User: Which surface of the target does this minibinder cover? The target is an IS30 transposase from Gammaproteobacteria, possibly just one domain of it.

Target: MSGVIPAKGERGTINIVNGTPIHERSRNIDNRRSLGHWEGDLVSGTKNSHIATLVDRKSRYTIILRLRGKDSVSVNQALTDKFLSLPSELRKSLTWDRGMELARHLEFTVSTGVKVYFCDPQSPWQRGTNENTNGLIRQYFPKKICLAQYTQHELDLVAAQLNNRPRKTLKFKTPKEIIERGVALTD

Starting binder: MDALEIFDAFREDPIRVEDFPLFAELRRAIETDEDLRELFRITIRGYVNYPGITEEDRRRLERYLQ

Predicted complex (target, then binder):
Amino acid sequence: MSGVIPAKGERGTINIVNGTPIHERSRNIDNRRSLGHWEGDLVSGTKNSHIATLVDRKSRYTIILRLRGKDSVSVNQALTDKFLSLPSELRKSLTWDRGMELARHLEFTVSTGVKVYFCDPQSPWQRGTNENTNGLIRQYFPKKICLAQYTQHELDLVAAQLNNRPRKTLKFKTPKEIIERGVALTD
Amino acid sequence: MDALEIFDAFREDPIRVEDFPLFAELRRAIETDEDLRELFRITIRGYVNYPGITEEDRRRLERYLQ
């Protein structure tokens, strides 16, 4: 069964067919030892505006995506386009909340090869992005503003600034340094 | 203190940018670095639209967006 989504008419849990639970993640994903394992988050502003953040668990490298909407088609298209632009070494897994925005996760996996893992319901501790990444993002984008005012280029500049910031958990290296070194070594 | 460190410190309280102790250094950094200037304007534009901002602070910040 390929995970075809039933017709909408029930609570959002029906739209996540054949989701792989977080408990099935491999040990390398959980211990942050390899690149290409991302945590995703939907960030909402006013006026039904949204961005997605993707953070690599090893390097803390951050990608910020402008979304046309939070519907599964819009989110799936943005994620698929982004992951296909990445080197294959960075296309291993994505961990996400069980929101309806990822109802098309099987299509995403077929297109990209990226495995999707879903957090348990009401278990936010299962997606720990450490080191103030969410706080740093909120210093640019305070709550209760319209996020549609920002272009993808502007979001990329913010992400680049976050990726050039030394992190204590990376022994004061930057996420950019860690991800570039890791990709170079996989030749 | 380099320009990135100055900019990071500014972002802790952007509404009070003119009270920021390194404001002169911040201004020089954004005048010479186009990316940092864009990041400064991105930050200011977010706070101009913050619901809790006073009218006085909003008008002060808007001058940086012209």
């Amino acid at each position: 069964m390929s995970g075809v989504i039933p017709a909408k008419g029930e609570r959002g849990t029906i739209n996540i067919v054949n989701g792989t639970p977080i408990h099935e993640r491999s040990r390398n994903i959980d211990n942050r030892r390899s690149l290409g394992h991302w945590e995703g988050d939907l960030v909402s502003g006013t006026k039904n505006s949204h961005i997605a953040t993707l953070v690599d668990r090893k390097s803390r490298y951050t990608i910020i995506l402008r979304l046309r909407g939070k519907d599964s088609v819009s989110v799936n298209q943005a994620l698929t386009d982004k992951f296909l632009s990445l080197p294959s070494e960075l296309r291993k897994s994505l961990t996400w909340d069980r929101g309806m925005e990822l109802a098309r996760h099987l299509e995403f996996t077929v297109s990209t090869g990226v495995k999707v893992y879903f957090c348990d319901p009401q278990s936010p501790w299962q997606r720990g992005t450490n080191e103030n990444t969410n706080g740093l993002i909120r210093q640019y984008f305070p709550k209760k503003i319209c996020l549609a005012q920002y272009t993808q280029h502007e979001l990329d500049l913010v992400a680049a600034q976050l990726n050039n910031r030394p992190r204590k958990t990376l022994k004061f290296k930057t996420p950019k340094e860690i991800i570039e070194r890791g990709v170079a070594l996989t030749d | 203190m380099d320009a990135l460190e100055i900019f990071d410190a500014f972002r802790e309280d952007p509404i009070r940018v003119e009270d920021f102790p390194l404001f002169a250094e911040l201004r020089r950094a954004i005048e010479t670095d186009e990316d940092l200037r864009e990041l400064f304007r991105i930050t200011i534009r977010g706070y101009v639209n913050y619901p809790g901002i006073t009218e006085e602070d909003r008008r002060r910040l808007e001058r940086y967006l012209q």

Expert: It covers a patch of helices and loops running from L136 to R165, so residues numbered above 100 here are the target's and the rest are the binder's. The binder's third helix lays L39 against Y140, L157, V158 and Q161, and I42 against Y150, E154 and V158. Its first helix contributes F7, D8 and R11. All the structures and changes in binding are computed, with none measured. Each variant is compared with the baseline, the best design up to that point.

User: How would binding shift with F7→L and G46→A?

Expert: It would probably stay about the same, so neither is kept. F7 rests on Y140, whereas the smaller leucine only grazes Q161. A46 retains the backbone hydrogen bond to Y150 and adds contact with I145. Elsewhere, R45 bonds to the Q149 backbone, while R11 loses its bond to Q139 and L39 leaves Y140. Gains and losses may cancel.

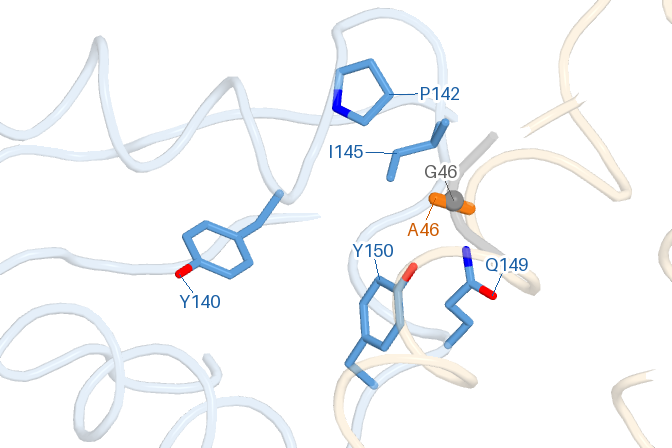
G46→A near target Y140, P142, I145 and Y150, with the old side chain gray, the new one orange and target residues blue. Throughout, dashed lines are the polar contacts of just the one model drawn; the text counts only contacts that most of the models share.

User: How does a variant with E38→D and I42→R compare with the baseline?

Expert: It probably underperforms by a wide margin, and cannot be placed reliably on the target. E38 hydrogen-bonds to H153 and lies along L157, which a shorter aspartate may struggle to reach. Arginine at 42 puts a long, charged chain where isoleucine fits against Y150 and V158. Either could be responsible.

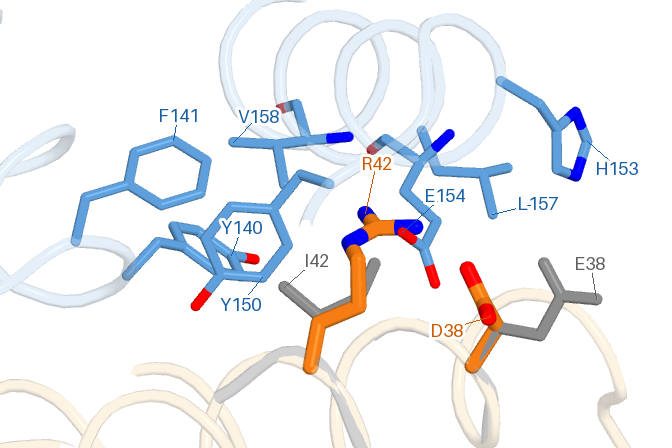
I42→R and E38→D, laid onto the baseline pose, with target Y150, H153, E154, L157 and V158.

User: What is the effect of L39→V with G46→A?

Expert: Neutral: predicted binding is essentially unaltered, and the baseline stays. Valine holds on to Y140 and L157 but gives up V158 and Q161. A46 now only brushes its neighbours, and the F7–Y140 and R11–Q139 contacts go. Position 39 seems to tolerate a smaller hydrophobic residue in this pairing.

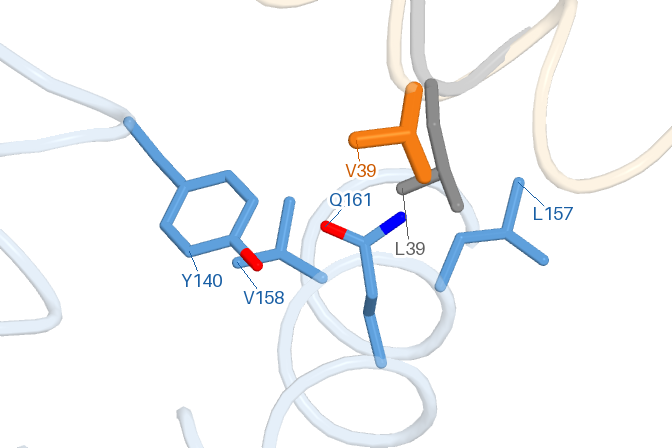
L39→V beside target Y140, L157, V158 and Q161.

User: Is the binder improved by E12→P and E38→D?

Expert: It appears not; predicted binding worsens sharply, with no dependable binding mode. E12 has no steady target contact here, but proline could disturb the end of the first helix. Aspartate again shortens the side chain reaching H153 and L157. Its presence in both heavy losses makes it a suspect, though it is never tested alone.

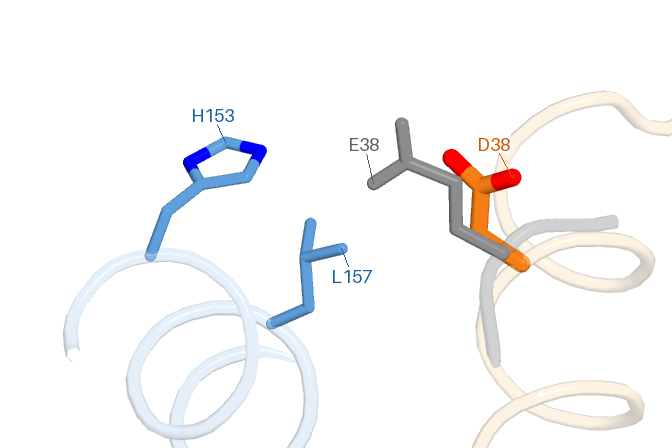
E38→D beside target H153 and L157.

User: Is binding gained or reduced with D35→F and T43→N?

Expert: Reduced, by the prediction, and the binder's placement becomes uncertain. D35 only skims L157, and T43 only skims Q139 and Y140, so these contacts explain little. A bulky ring may not fit at 35, or asparagine may support the helix poorly.

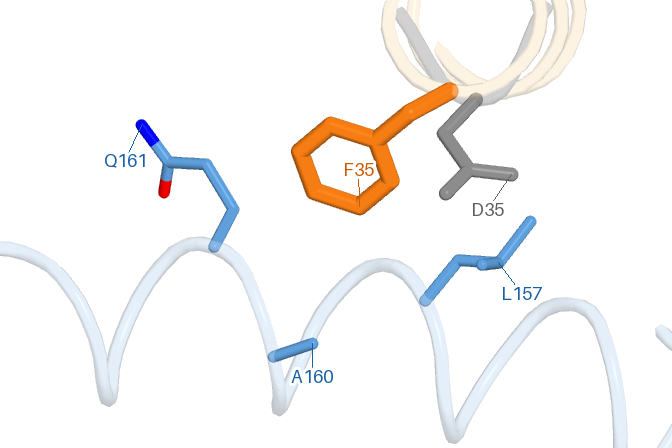
D35→F near target L157, A160 and Q161.

User: What would happen to binding with E38→R and Y50→F?

Expert: It would probably strengthen, and this variant becomes the baseline. Arginine preserves the hydrogen bond to H153 and lies against both H153 and L157. It also replaces a negative charge near the target's E154 with a positive one, which plausibly helps. Y50 is only loosely near P142, K143 and I145, whereas F50 settles on Q139. D35 gains a hydrogen bond to H153, N49 meets I145 and F7 moves to Q161, although F7 and L39 leave Y140 and R45 leaves Y150. The credit belongs to the pair.

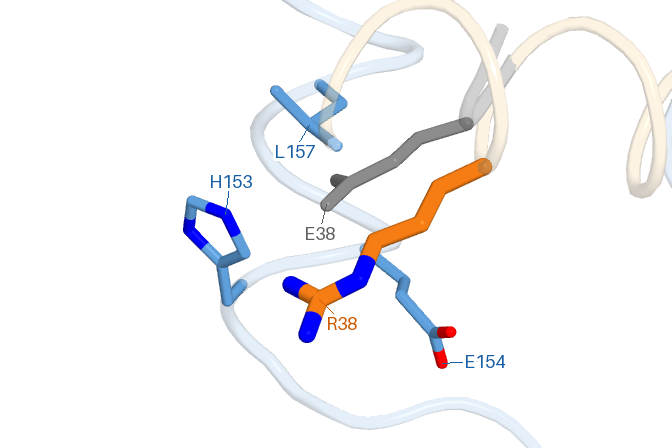
E38→R beside target H153, E154 and L157.

User: How do A3→L and V17→L measure up against that baseline?

Expert: The variant probably outperforms it, so both carry forward. Neither position touches the target steadily, before or after. T43 gains contact with Y140 and F7 loses Q161, which hardly explains the result. The leucines might act indirectly, through the binder's own fold.

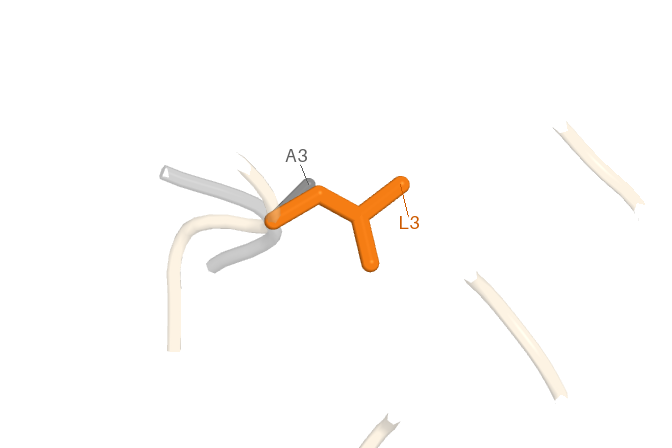
A3→L, with no target residue close enough to be drawn.

User: How would you characterise L4→A with R38→N?

Expert: Strongly unfavourable: predicted binding suffers, and no trustworthy complex emerges. In the current baseline, R38 rests on E154 and L157 and forms a salt bridge with E154. Asparagine has neither that length nor that charge. L4 only grazes Q161, though trimming it could also matter.

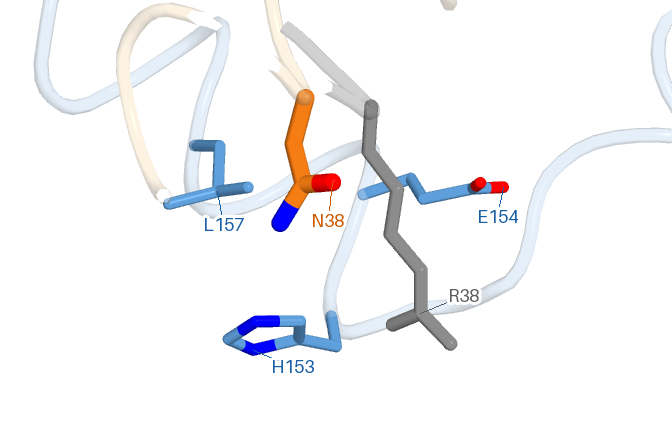
R38→N beside target H153, E154 and L157.

User: Do E12→D and L39→Q improve the binder?

Expert: Apparently not; modelled binding is far worse, and the docking is unresolved. E12 now forms a salt bridge with R165, which aspartate may be too short to keep. Glutamine brings a polar amide to where L39 sits against L157, V158 and Q161, probably a poor match for that largely hydrophobic spot.

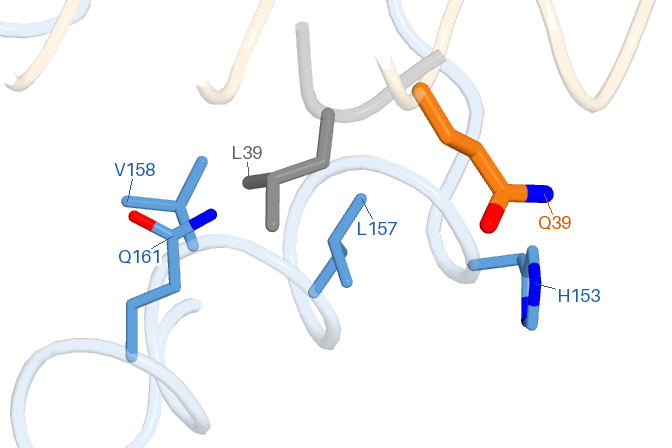
L39→Q among target H153, L157, V158 and Q161.

User: Does binding rise or fall with R11→F and D35→E?

Expert: It is predicted to fall steeply, leaving the binder without a clear position. R11 lies against Q139, and phenylalanine exchanges its flexible, charged chain for a rigid ring. D35 bonds to H153 and touches L157. Glutamate keeps the charge, but its extra length may misplace that bond.

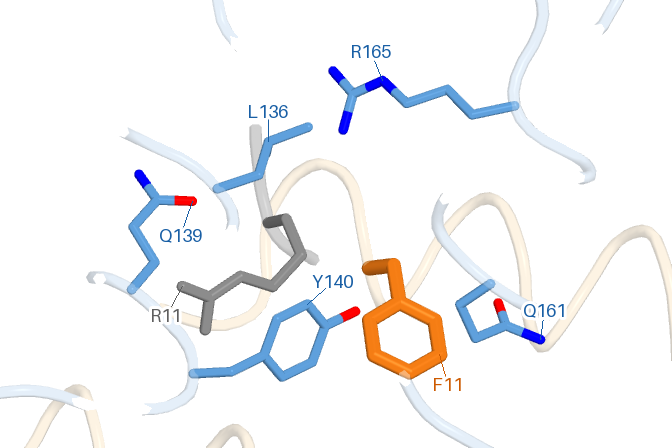
R11→F, laid onto the baseline pose, near target Q139, Y140 and R165.

User: How would binding respond to L4→Y and Y47→H?

Expert: It would likely weaken greatly, with no convincing fit to the target. L4 and Y47 make only glancing contacts, with Q161 and Q139 respectively, so lost contacts are a thin explanation. Tyrosine might crowd position 4, or either substitution might unsettle the binder itself.

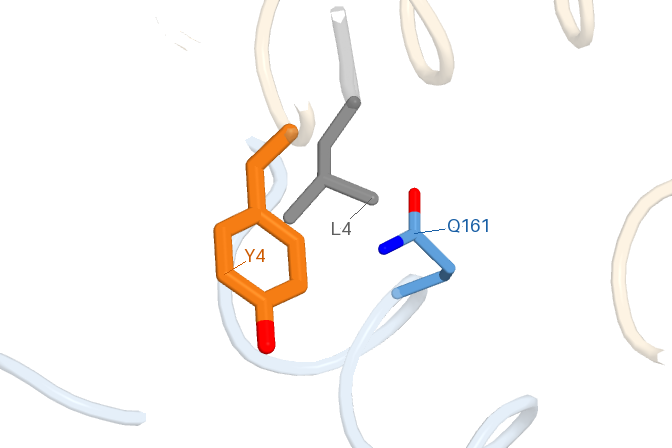
L4→Y, laid onto the baseline pose, near target Q161.

User: Where do D35→E and R38→W stand relative to the baseline?

Expert: Probably far below it, and the bound arrangement is uncertain. Tryptophan offers plenty of surface but cannot replace the salt bridge from R38 to E154. Glutamate again lengthens the side chain that bonds to H153. Both act on the same target helix, and their effects cannot be separated.

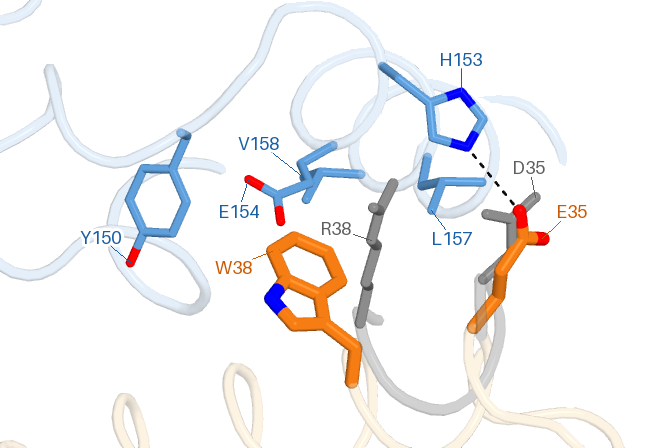
R38→W and D35→E beside target H153, E154 and L157.

User: What effect do E12→Y and I42→T have?

Expert: A very unfavourable one: binding is expected to suffer, and no placement is credible. Tyrosine removes the charge that pairs E12 with R165. Threonine is branched like isoleucine but smaller and more polar, so it probably covers Y150, E154 and V158 less well. Together with the arginine variant, this hints that 42 needs hydrophobic bulk.

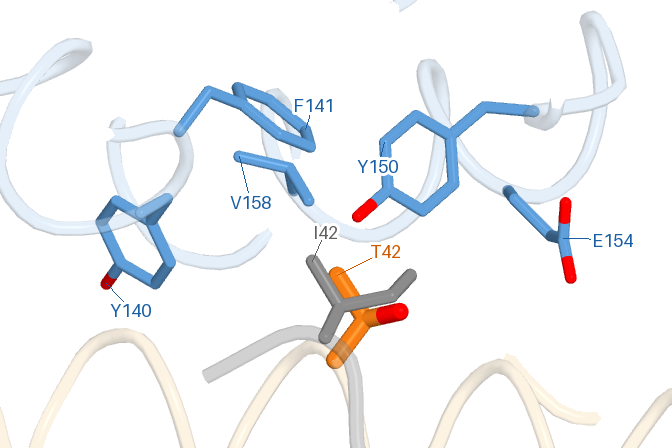
I42→T among target Y140, F141, Y150, E154 and V158.

User: Is the design better with R11→V and D35→G?

Expert: It appears not; computed binding drops heavily, and the complex is poorly defined. Valine probably falls short of Q139, which R11 touches. Glycine removes the side chain that meets H153 and L157, and may loosen the third helix too.

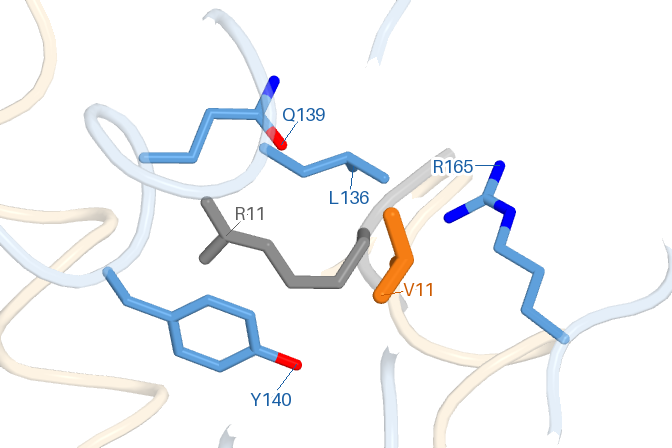
R11→V, laid onto the baseline pose, near target Q139, Y140 and R165.

User: Is binding gained or lost with L4→I and D35→Q?

Expert: Much is lost, according to the prediction, and the binder shifts on the target. I4 rests on R165, where leucine only grazes Q161. Q35 makes no steady contact, giving up both H153 and L157. L39 gains Y140, I42 gains F141 and R45 gains Y150, while T43, N49 and F50 lose their hold on Y140, I145 and Q139. The new contacts evidently do not compensate, and D35 may be helping to fix the binder's position.

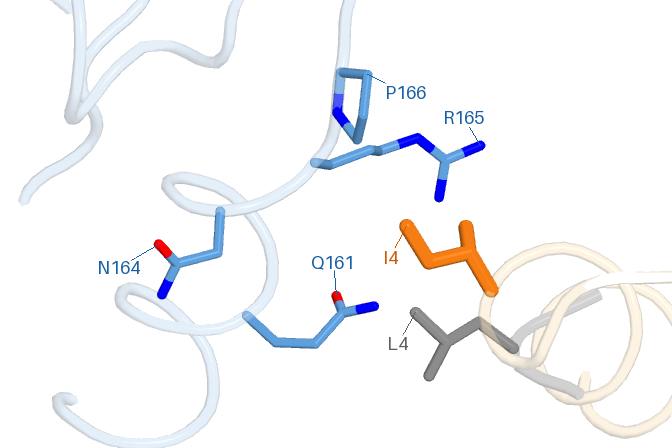
L4→I, with the old binder laid onto the new pose, near target Q161, N164, R165 and P166.

User: How would binding change with L4→E and L39→D?

Expert: It would likely be far weaker, with no reliable docking. Aspartate puts a charge against L157 and V158, where burying it should be costly. That fits the earlier pattern at 39, with valine tolerated and glutamine part of a large loss. Glutamate also replaces the leucine near Q161, so blame may be shared.

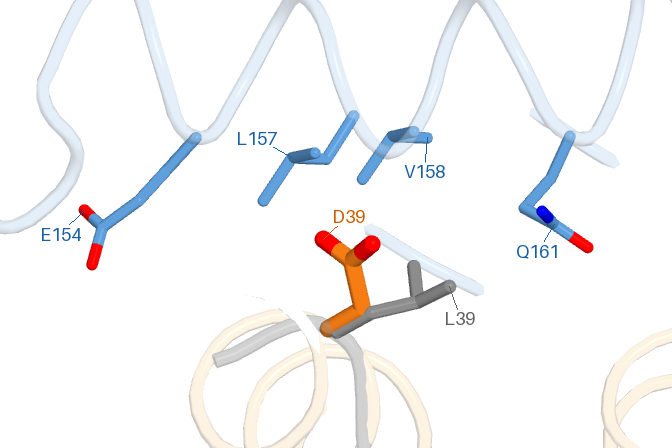
L39→D, laid onto the baseline pose, among target E154, L157, V158 and Q161.

User: How do I15→S and Y47→L fare against the baseline?

Expert: They probably outperform it, and this variant takes over. Position 15 has no steady target contact either way, and leucine gives up the faint touch of Y47 on Q139. The gains lie at the binder's N-terminus: D2 forms a salt bridge with R165, L3 meets Q161 and L4 meets R165. Meanwhile T43 leaves Y140 and F50 leaves Q139. The benefit looks indirect, perhaps from a reseating of the first helix.

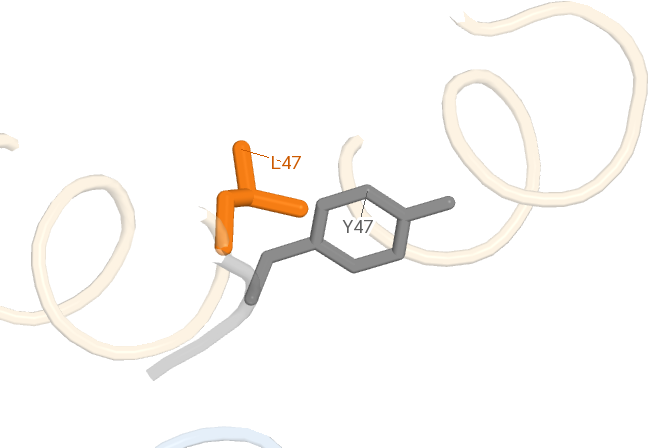
Y47→L, with no target residue close enough to be drawn.

User: What is the effect of M1→L with N49→D?

Expert: Unfavourable: predicted binding suffers, so neither is kept. Position 1 bonds to Q161 through the backbone with either residue. D49 keeps the contact N49 makes with P142 and adds one with K144. The contacts do not explain the decline, but they show that an acid beside a lysine is no guarantee of a gain.

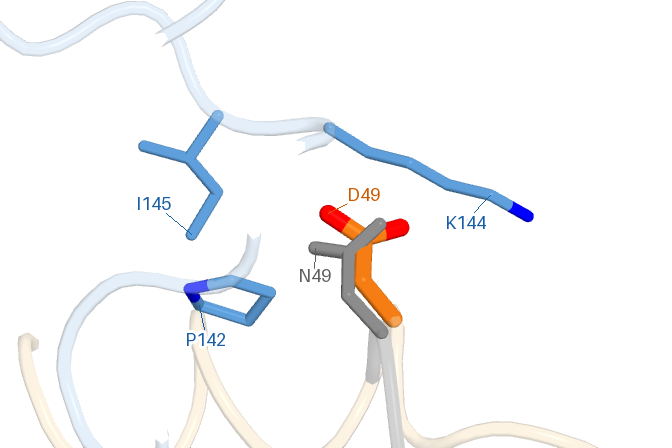
N49→D near target P142, K144 and I145.

User: Which design comes out best overall?

Expert: The one carrying A3→L, I15→S, V17→L, E38→R, Y47→L and Y50→F. It is predicted to bind far better than the start, and its interface is modelled with confidence.

Final binder: MDLLEIFDAFREDPSRLEDFPLFAELRRAIETDEDLRRLFRITIRGLVNFPGITEEDRRRLERYLQ

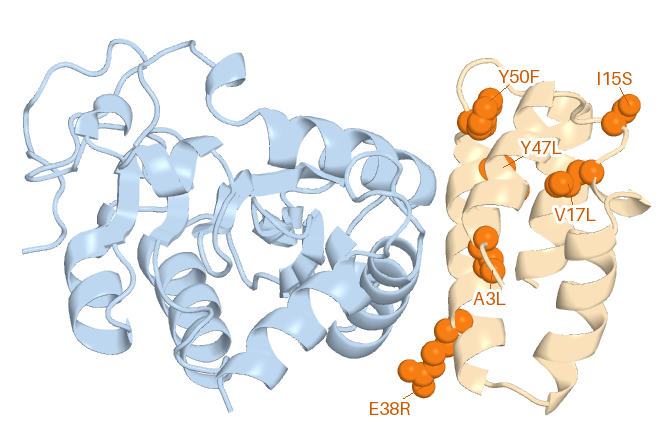
The whole final complex, with the target pale blue, the binder pale orange and the side chains that differ from the start as orange spheres.

User: What does this target want from a binder?

Expert: The predictions favour a hydrophobic centre on the third helix, with L39 against L157, V158 and Q161, and I42 against Y140, F141, Y150, E154 and V158. Beside it, they favour a short aspartate at 35 bonding to H153, and a long arginine at 38 lying across H153, E154 and L157, although its salt bridge is absent from the final model. R45 bonds to Q149 and rests on Y150, and N49 touches P142.

The binder's N-terminal stretch covers the other side. M1 and L3 make backbone bonds to Q161, the acidic D2 pairs with R165, hydrophobic L4 and F7 cover Y140, and R11 bonds to Q139.

The predictions argue against polar or charged residues at 39 and 42, short side chains or tryptophan at 38, and replacing L4, R11 or D35. Substitutions always come in pairs here, so each preference is an inference. Positions with little direct contact also deserve attention, since changes there accompany some of the predicted gains.